The binder, an antibody Fv, covers a surface of the PRY1-like protein from Hydra vulgaris that is built mostly from loops, with smaller contributions from helices and strands. The light chain meets a polar, partly charged stretch where a loop runs into a helix. The heavy chain lies over a hydrophobic patch and reaches out to a charged rim.

Target sequence: MENVLLAHNNKRRMHQDTPDLVWDSKLAAEAKDWAIQIAKAGGLKHSSSSNYGENLYYQWSSAKIDEKNALEKAVESWYSEIKDYNLHTHKSSGTTGHFTQVVWKSSVKLGVGVTSVTQNGGYAVYVVGRYFPPGNYVGEYEKNVKPLK

Starting Fv: VH: DVQLQESGPSLVKPSQTLSLTCSVTGDSITSSVWSWIRKFPGNRLEYMGYVFGNGGTWYNPSLKSRISITRDTSKNQYYLDLNSVTTEDTATYYCANYPFDYWGQGTLVTVSA VL: DIVLTQSPATLSVTPGNSVSLSCRASQSVDSNLHWYQQKSHESPRLLIKAVSQRYSGIPSRFSGSGSGTDFTLSINSVETEDFGMYFCQQDQGLTTTFGGGTKLEIK

Computed backbone of the complex, before any changes:
């Protein structure tokens, strides 16, 4: 779990004035409970609470998936949305909400949960990231999504 | 710089509603978590609850039936209402942001007949 | 609910000496433990966030350490301006509680 915190903070450190996140094991335990629920349901679904930010990731393979590697891939996948985000104008040319939450300046705490299941003749991993305070408030992107260093 | 300032009555009678205002300058209340905390005689601090960016709230269970925290984004203010007060609600009331690096100066509210 | 127990309740010290203040959590709060100073007739002032991160403008004589359930605020060479109340606070998950406080007073 500390590797996923480090992965977040490595990305955040690439941006100006963007403090490290701090781990919160209660957020992580609740995120894992949600990962288990959506794995049983067989698809990604956001929880109904608005008291935290939430990023979701799914990976399937015919071979067993190492959860540590899947957590790192989740962060890379979320952050990769930067390609569709203009850091100067704060306009998006696609889905960028995972990226902006990863680097959201005012978010302080991180909890990530992961579960592995057999599914569709292979192995699946569901990852749930939770952030407090939540990010992605309309009108607050310039303040919270800072330029690269 | 962010500044918070409490305002409201200093004296409230038992069974009445205590109503306080927090005025915020230097930041918008739509983008963070805005809290009420009180300090009792004897220096015990109690976290009462918060309101945040989408209007969601959380209340300390010990107060849940009596407390309401609301906001007015056009005035950049948020509010505390505490119903059915008793003398045990006598305290200094603070507003504060998250992560608690900015606090108001505090307002003493005495509940007395 | 997570209970924070601060000890001692009162600590008498001669200026120039060093002190350590204890905060114990009833269950792990990871690094989500913060320290505040409150002088008479003032609002609380954030000193240390996330166990050991000194807040901007806080003198280097203040430091924090610990993890999980046991946390310490250290003041190296106490100055006369340091007397007052000290509180720990945790914000694990979505909730917040405060410790009972330690009063630092002149010996």
């Amino acid at each position: 779990m500390e590797n996923v915190l480090l992965a977040h903070n490595n990305k955040r450190r690439m941006h100006q004035d963007t403090p490290d996140l701090v781990w919160d094991s209660k957020l992580a335990a609740e995120a894992k409970d949600w990962a288990i629920q959506i794995a049983k349901a067989g698809g990604l679904k956001h929880s109904s609470s608005s008291n935290y930010g939430e990023n979701l990731y799914y990976q399937w393979s015919s071979a067993k998936i190492d959860e540590k590697n899947a957590l790192e891939k989740a962060v890379e996948s979320w952050y990769s949305e930067i390609k569709d985000y203009n850091l100067h104008t704060h306009k998006s040319s696609g889905t960028t909400g995972h990226f902006t939450q990863v680097v959201w300046k005012s978010s302080v705490k991180l909890g990530v949960g992961v579960t592995s299941v057999t599914q569709n003749g292979g192995y699946a991993v569901y990852v749930v990231g939770r952030y407090f305070p939540p990010g992605n408030y309309v009108g607050e992107y310039e303040k919270n999504v800072k330029p690269l260093k | 710089d962010v500044q918070l300032q409490e305002s409201g009555p200093s004296l409230v009678k038992p069974s009445q509603t205590l109503s306080l205002t927090c005025s915020v300058t230097g930041d918008s209340i739509t983008s963070s978590v805005w809290s009420w905390i009180r300090k009792f005689p004897g220096n015990r601090l109690e976290y009462m609850g918060y309101v945040f960016g989408n209007g969601g709230t959380w209340y300390n269970p010990s107060l849940k039936s009596r407390i309401s925290i609301t906001r007015d984004t056009s005035k950049n203010q948020y509010y505390l209402d505490l119903n059915s007060v008793t003398t045990e609600d006598t305290a200094t009331y603070y507003c504060a942001n998250y992560p608690f690096d900015y606090w108001g100066q505090g307002t003493l509210v005495t509940v007395s007949a | 609910d997570i209970v924070l127990t601060q000890s001692p309740a009162t600590l008498s010290v001669t200026p120039g000496n060093s002190v350590s203040l204890s905060c114990r959590a009833s269950q792990s709060v990871d690094s989500n433990l913060h320290w505040y100073q409150q002088k008479s007739h003032e609002s609380p002032r954030l000193l240390i966030k996330a166990v050991s991160q000194r807040y901007s403008g806080i003198p280097s004589r203040f430091s924090g350490s610990g993890s999980g359930t046991d946390f310490t605020l250290s003041i190296n060479s106490v100055e006369t301006e340091d007397f007052g109340m000290y509180f720990c606070q945790q914000d694990q998950g979505l909730t917040t509680t405060f410790g009972g406080g330690t009063k630092l007073e002149i010996k």

None of these binders has been made or assayed, so the structures and the effects on binding are all predictions. Numbering is sequential along each chain and follows no antibody scheme. Binder residues are labelled heavy or light, and the others belong to the target.

In the starting model, heavy Tyr98 rests on target Val108, Phe132 and Pro133, flanked by heavy Val33 on Pro133 and light Leu94 on Phe132. Heavy Phe52 lies against Asn51 and Pro134, while heavy Asp27 and heavy Ser31 engage Lys143. CDR-L1 and CDR-L3 supply hydrogen bonds to Trp23, Asp24, Ser25 and Lys109. Each mutant is built on, and compared with, the best design so far, which I call the reference.

## Heavy Trp58Ile

With heavy Trp58Ile, predicted binding is stronger. The CDR-H2 tryptophan has no lasting contact with the target, whereas isoleucine settles against Asn51, suggesting that a compact, branched side chain fits here better than a broad ring. The gain comes even though light Asp91 loses its salt bridge to Lys109. This mutant becomes the reference.

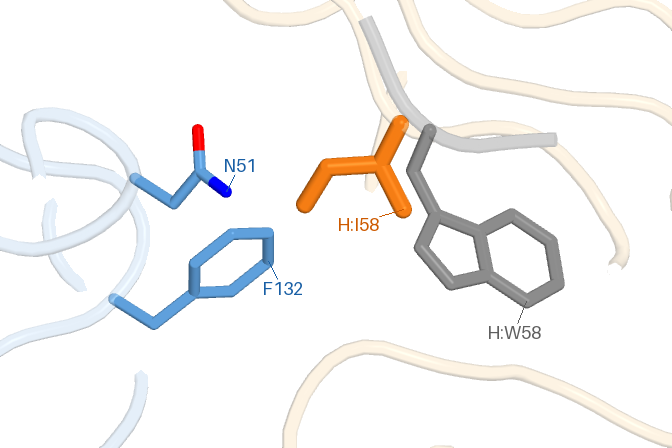
Heavy Trp58Ile, with the old side chain in gray, the new one in orange, and target Asn51 and Phe132 in blue. These views use one predicted model apiece and draw its polar contacts as dashes; a bond that most other predictions lack is treated as absent in the text.

## Heavy Val33Met

Heavy Val33Met is predicted to be harmless, though it brings no gain. Valine in CDR-H1 touches target Pro133, and the longer methionine reaches Phe132 as well. The cost of ordering a flexible side chain may cancel the extra burial. The reference keeps valine.

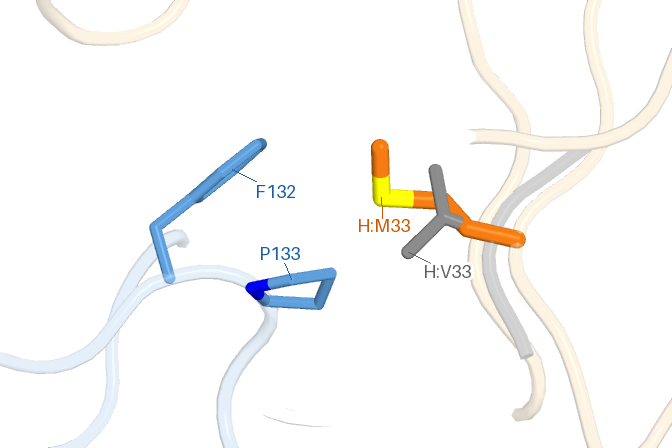
Heavy Val33Met beside target Phe132 and Pro133.

## Heavy Gly53Thr

Heavy Gly53Thr leaves predicted affinity about where it is. The CDR-H2 glycine only grazes target Tyr137, while threonine sits against it. Heavy Ser31 also gains a hydrogen bond to Glu140, and heavy Phe52 a contact with Pro134. These additions yield no clear benefit, and the mutation is not kept.

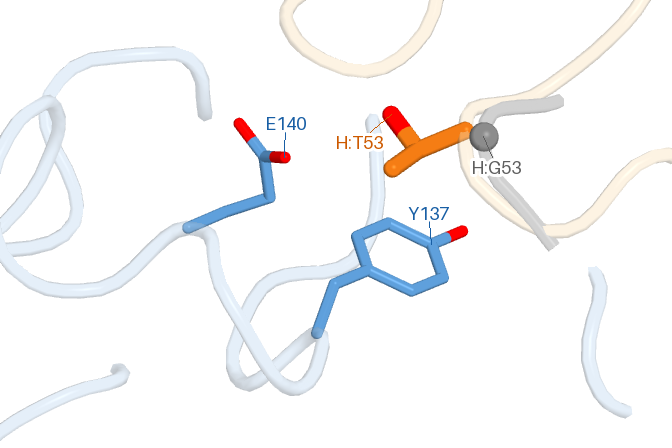
Heavy Gly53Thr with target Tyr137 and Glu140.

## Light Asp30Thr + light Asp91Trp

Light Asp30Thr + light Asp91Trp is expected to hurt badly. In the reference, light Asp30 hydrogen-bonds to both the backbone and side chain of target Ser25, and the backbone of light Asp91 bonds to Lys109. The mutant cannot be placed reliably on the target, so there are no new contacts to interpret. It removes two carboxylates and adds a bulky ring to a polar region, but neither mutation can be blamed individually. Both are dropped.

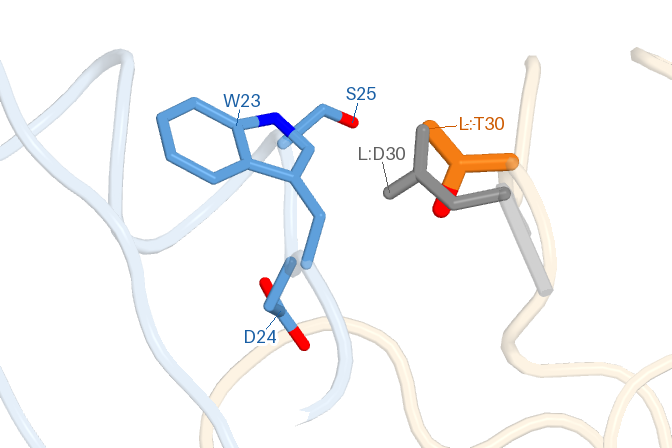
Light Asp30Thr near target Trp23, Asp24 and Ser25.

## Light Asp30Trp

The modelled interaction gets weaker with light Asp30Trp. The CDR-L1 aspartate sits close to target Asp24, an apparent charge repulsion that tryptophan removes. The ring lies against Trp23 and Ser25 and keeps a hydrogen bond to the serine, but the bond to its backbone disappears. Light Gln92 picks up a bond to that backbone and a contact with Asp24 without making up the difference. Aspartate probably suits this polar site better, and it stays.

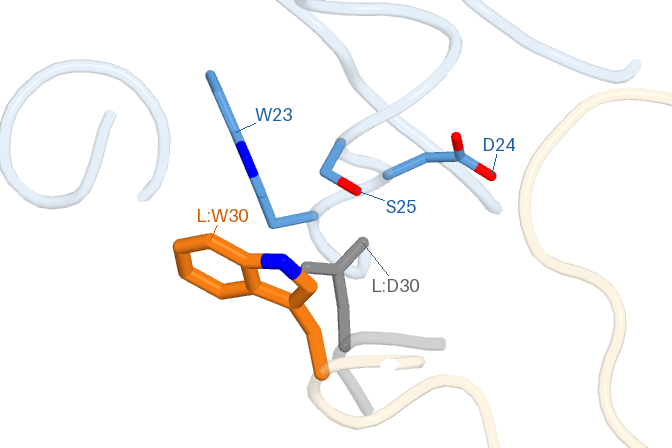
Light Asp30Trp alongside target Trp23, Asp24 and Ser25.

## Light Asp30Ser

Predicted affinity also decreases with light Asp30Ser. Serine avoids the like charge and preserves the hydrogen bonds to the backbone and side chain of target Ser25, but loses the close packing there. The return of the salt bridge from light Asp91 to Lys109 does not rescue it. Ser25 lies at the start of a helix, where a carboxylate is often a particularly good partner for exposed backbone amides. That could explain why both a small and a large neutral replacement fall short. The reference is unchanged.

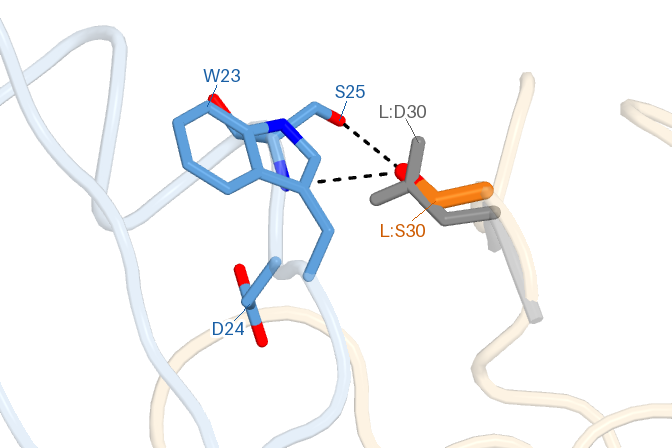
Light Asp30Ser with target Trp23, Asp24 and Ser25.

## Heavy Ser28Trp

Heavy Ser28Trp is predicted to be neutral. The CDR-H1 serine merely brushes target Glu140 and Lys143, and tryptophan, for all its size, only skims Lys143. The position seems too peripheral for bulk to matter. Light Asp91 regains its salt bridge to Lys109 here too, with no net benefit, and the mutant is set aside.

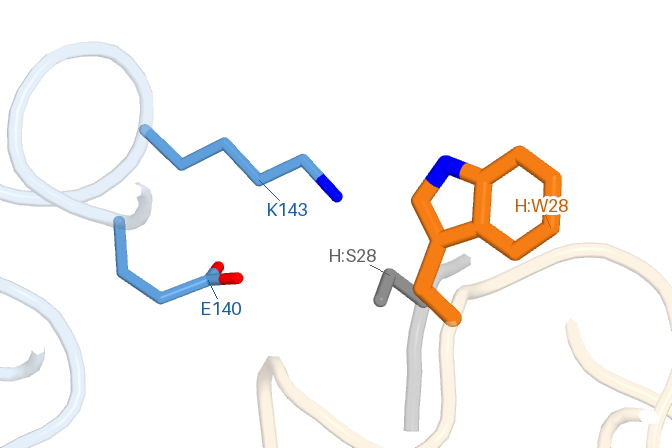
Heavy Ser28Trp near target Glu140 and Lys143.

## Heavy Val33Tyr

Heavy Val33Tyr is predicted to be harmful. Tyrosine retains valine's contact with target Pro133, reaches Tyr137 and hydrogen-bonds to the backbone of Pro134. Its neighbours change too: heavy Ile58 now touches Phe132, while heavy Phe52 comes away from Asn51. I suspect that accommodating the rigid ring disturbs the surrounding packing by more than its new contacts repay. Valine stays.

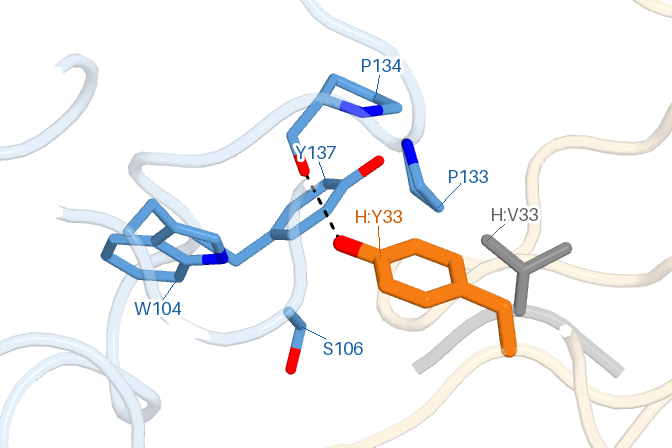
Heavy Val33Tyr among target Trp104, Ser106, Pro133, Pro134 and Tyr137.

## Light Leu94Phe

The modelled interaction is about as strong with light Leu94Phe as without it. Leucine in CDR-L3 contacts target Phe132, and phenylalanine extends that footprint to Leu27, Asn51 and Tyr52. There appears to be room for a ring, but leucine may already supply the hydrophobic contact that counts. The reference retains it.

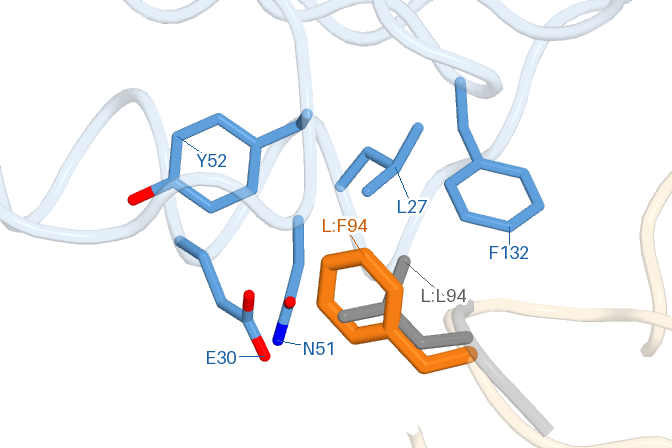
Light Leu94Phe with target Leu27, Glu30, Asn51, Tyr52 and Phe132.

## Heavy Val33Ala + heavy Phe52Leu

Heavy Val33Ala + heavy Phe52Leu makes little difference to predicted binding. Alanine nearly loses valine's contact with target Pro133, while leucine covers Asn51 and Phe132, as phenylalanine does in the reference. Elsewhere in CDR-H2, the backbone of heavy Gly53 bonds to Tyr137, heavy Asn54 bonds to the backbone of Ser50, and heavy Ile58 meets Phe132. These adjustments may compensate for the smaller side chains, although this mutant cannot separate the two effects. Neither mutation is carried forward.

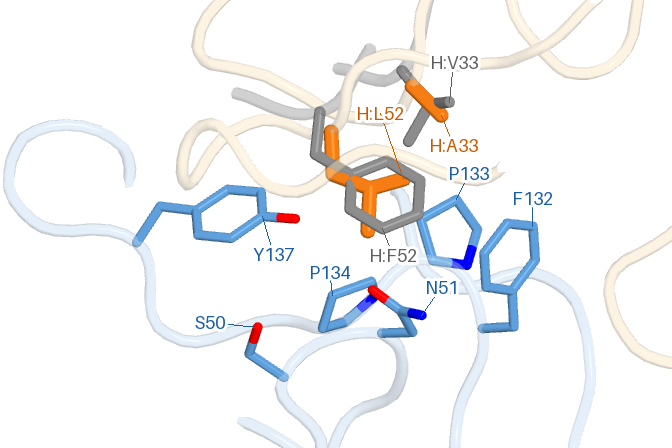
Heavy Val33Ala + heavy Phe52Leu with target Ser50, Asn51, Phe132, Pro133, Pro134 and Tyr137.

## Heavy Asp27Gly

Heavy Asp27Gly is predicted to be harmless. The aspartate forms a salt bridge with target Lys143, and glycine offers no persistent contact in its place. An ion pair at an exposed rim often contributes little, since both charges are well solvated when apart, and that may be the case here. With nothing gained, the reference stands.

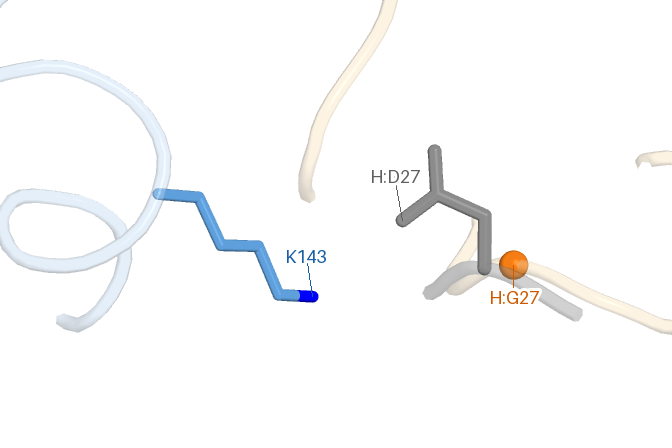
Heavy Asp27Gly beside target Lys143.

## Heavy Asp27Lys + light Leu94Gln

Predicted binding is weaker with heavy Asp27Lys + light Leu94Gln. The new lysine gives up the salt bridge to target Lys143 and finds no stable partner. Glutamine still touches Phe132 and adds a hydrogen bond to the backbone of Asn51, while light Asp91 recovers its bridge to Lys109. Since glycine is tolerated at heavy position 27, losing that ion pair is an unlikely explanation by itself. A positive charge near Lys143, a polar amide against Phe132, or both could be responsible. The pair is discarded.

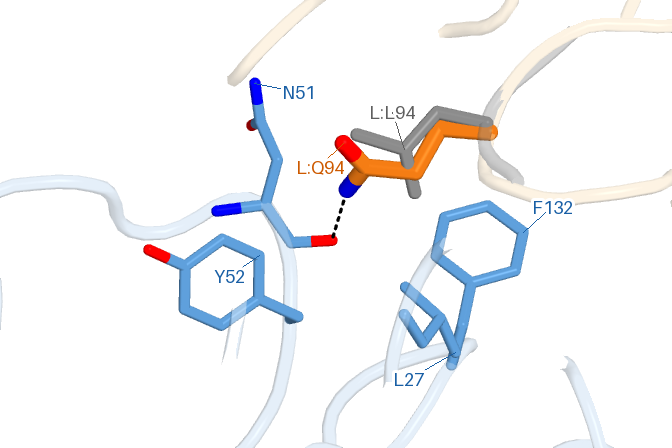
Light Leu94Gln among target Leu27, Asn51, Tyr52 and Phe132.

## Light Ala50Asn

Light Ala50Asn is expected to help. Both alanine and asparagine at this CDR-L2 position make only glancing contact with target Val22, so the local contacts do not explain the gain. Farther away, heavy Phe52 meets Pro134 and light Asp91 re-forms its salt bridge to Lys109, but each of those also appears in mutants that do not improve. This mutant becomes the reference, adding to heavy Trp58Ile.

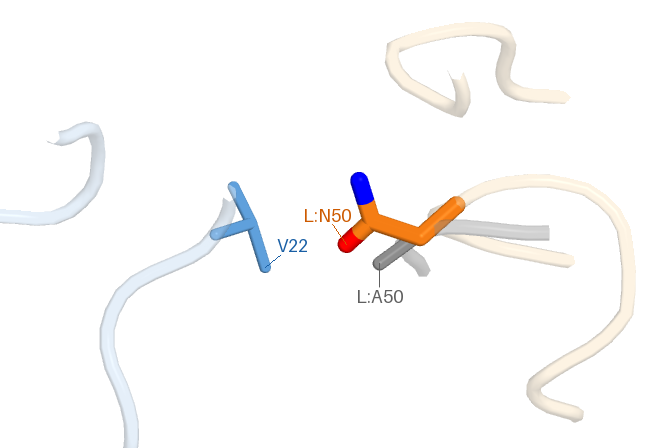
Light Ala50Asn next to target Val22.

## Heavy Ser31Arg

With heavy Ser31Arg, predicted affinity decreases. The CDR-H1 serine hydrogen-bonds to target Lys143. Arginine lies along Glu140 and Lys143, but loses that bond and forms no salt bridge with the glutamate. Exchanging a small hydroxyl for a positive charge beside a lysine is a plausible source of the penalty. Serine is retained.

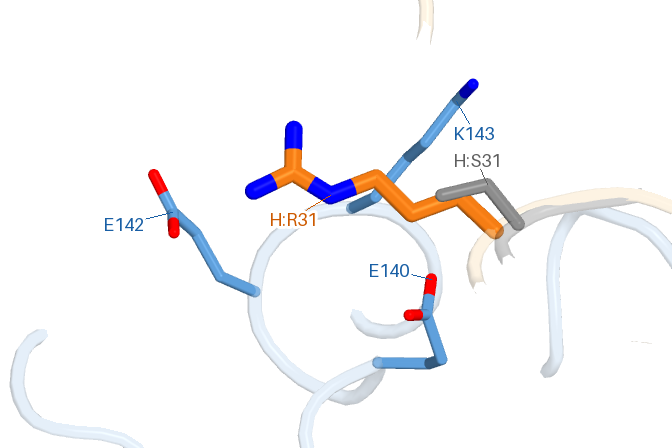
Heavy Ser31Arg with target Glu140, Glu142 and Lys143.

## Heavy Val33Ala

On its own, heavy Val33Ala is expected to hurt. Alanine still reaches target Pro133, though it has less nonpolar surface to offer than valine. Heavy Ser31 loses its hydrogen bond to Lys143 and gains one from its backbone to Ser106, and light Asp91 loses its bridge to Lys109. Valine's bulk may help seat the loop. The earlier tolerance of alanine comes with heavy Phe52Leu and a different reference, so its effect seems to depend on context. The mutation is not kept.

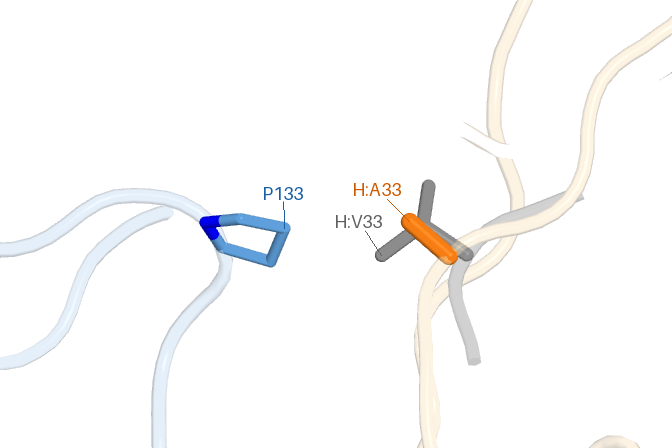
Heavy Val33Ala beside target Pro133.

## Heavy Gly53Pro + light Asn32Leu

The modelled interaction gets stronger with heavy Gly53Pro + light Asn32Leu. Proline rests against target Tyr137, which glycine hardly reaches, and may also stiffen CDR-H2. In CDR-L1, leucine gives up asparagine's hydrogen bond to the backbone of Trp23 and nestles among Val22, Asp24 and Lys109, presumably using the nonpolar parts of those side chains. New packing also appears between light Asp30 and Asp24, light Asp91 and Lys109, and light Leu94 and Asn51.

Neither mutation is examined alone, so the credit belongs to the pair. Threonine at heavy position 53 also reaches Tyr137 without a predicted gain, which suggests that this contact is not sufficient. Both mutations enter the reference.

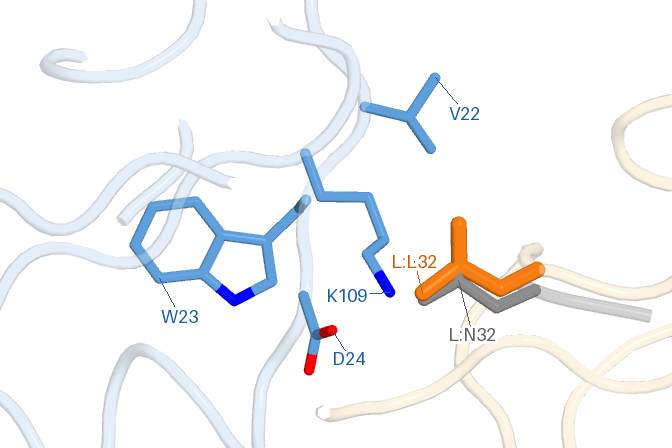
Light Asn32Leu among target Val22, Trp23, Asp24 and Lys109.

## Heavy Phe52His

Predicted binding is far weaker with heavy Phe52His. In the reference, this phenylalanine lies against target Phe132. With histidine, the complex has no dependable arrangement from which to read contacts. Leucine is tolerated here, albeit alongside heavy Val33Ala, so the likelier problem is histidine's polarity against a hydrophobic patch. Phenylalanine stays.

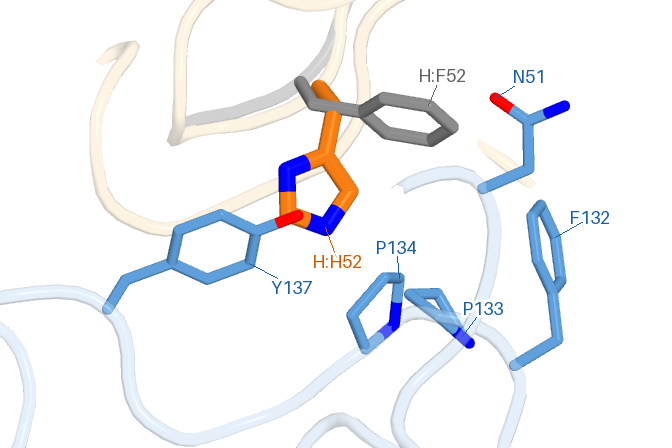
Heavy Phe52His, laid onto the pose of the reference, with target Asn51, Phe132, Pro133, Pro134 and Tyr137.

## The final design

The best design carries heavy Gly53Pro + heavy Trp58Ile + light Asn32Leu + light Ala50Asn. Its predicted binding is much stronger than that of the starting Fv, and its interface is modelled with confidence.

Final sequences: VH: DVQLQESGPSLVKPSQTLSLTCSVTGDSITSSVWSWIRKFPGNRLEYMGYVFPNGGTIYNPSLKSRISITRDTSKNQYYLDLNSVTTEDTATYYCANYPFDYWGQGTLVTVSA VL: DIVLTQSPATLSVTPGNSVSLSCRASQSVDSLLHWYQQKSHESPRLLIKNVSQRYSGIPSRFSGSGSGTDFTLSINSVETEDFGMYFCQQDQGLTTTFGGGTKLEIK

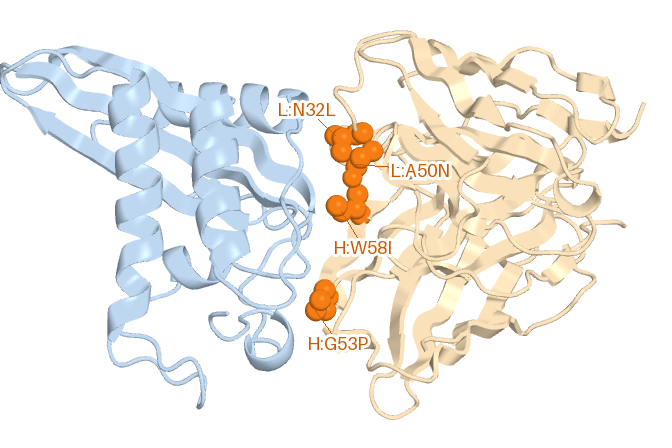
The whole final complex, with the target in pale blue, the binder in pale orange and the side chains that differ from the start as orange spheres.

## What this target wants

The predictions favor a hydrophobic centre over target Val108, Phe132 and Pro133, formed by heavy Val33, heavy Tyr50, heavy Phe52, heavy Tyr98 and light Leu94. The two tyrosines are never mutated, so their role is inferred from contacts alone. Heavy position 33 suits a medium nonpolar side chain such as valine or methionine, while tyrosine, or alanine on its own, costs predicted affinity. Heavy position 52 appears to need a nonpolar residue, and light position 94 accepts leucine or phenylalanine.

Around that centre, the models favor isoleucine at heavy 58 against Asn51, asparagine at light 50 beside Val22, and the combination of proline at heavy 53 with leucine at light 32. They also favor keeping light Asp30 on Ser25, despite the neighbouring negative charge, and a small hydrogen-bonding side chain over arginine at heavy 31. The rim salt bridge from heavy Asp27 looks dispensable.

The predictions argue against polar groups facing Phe132, positive charge near Lys143, and bulk added simply to touch more of the target: none of the larger aromatic replacements improves predicted binding.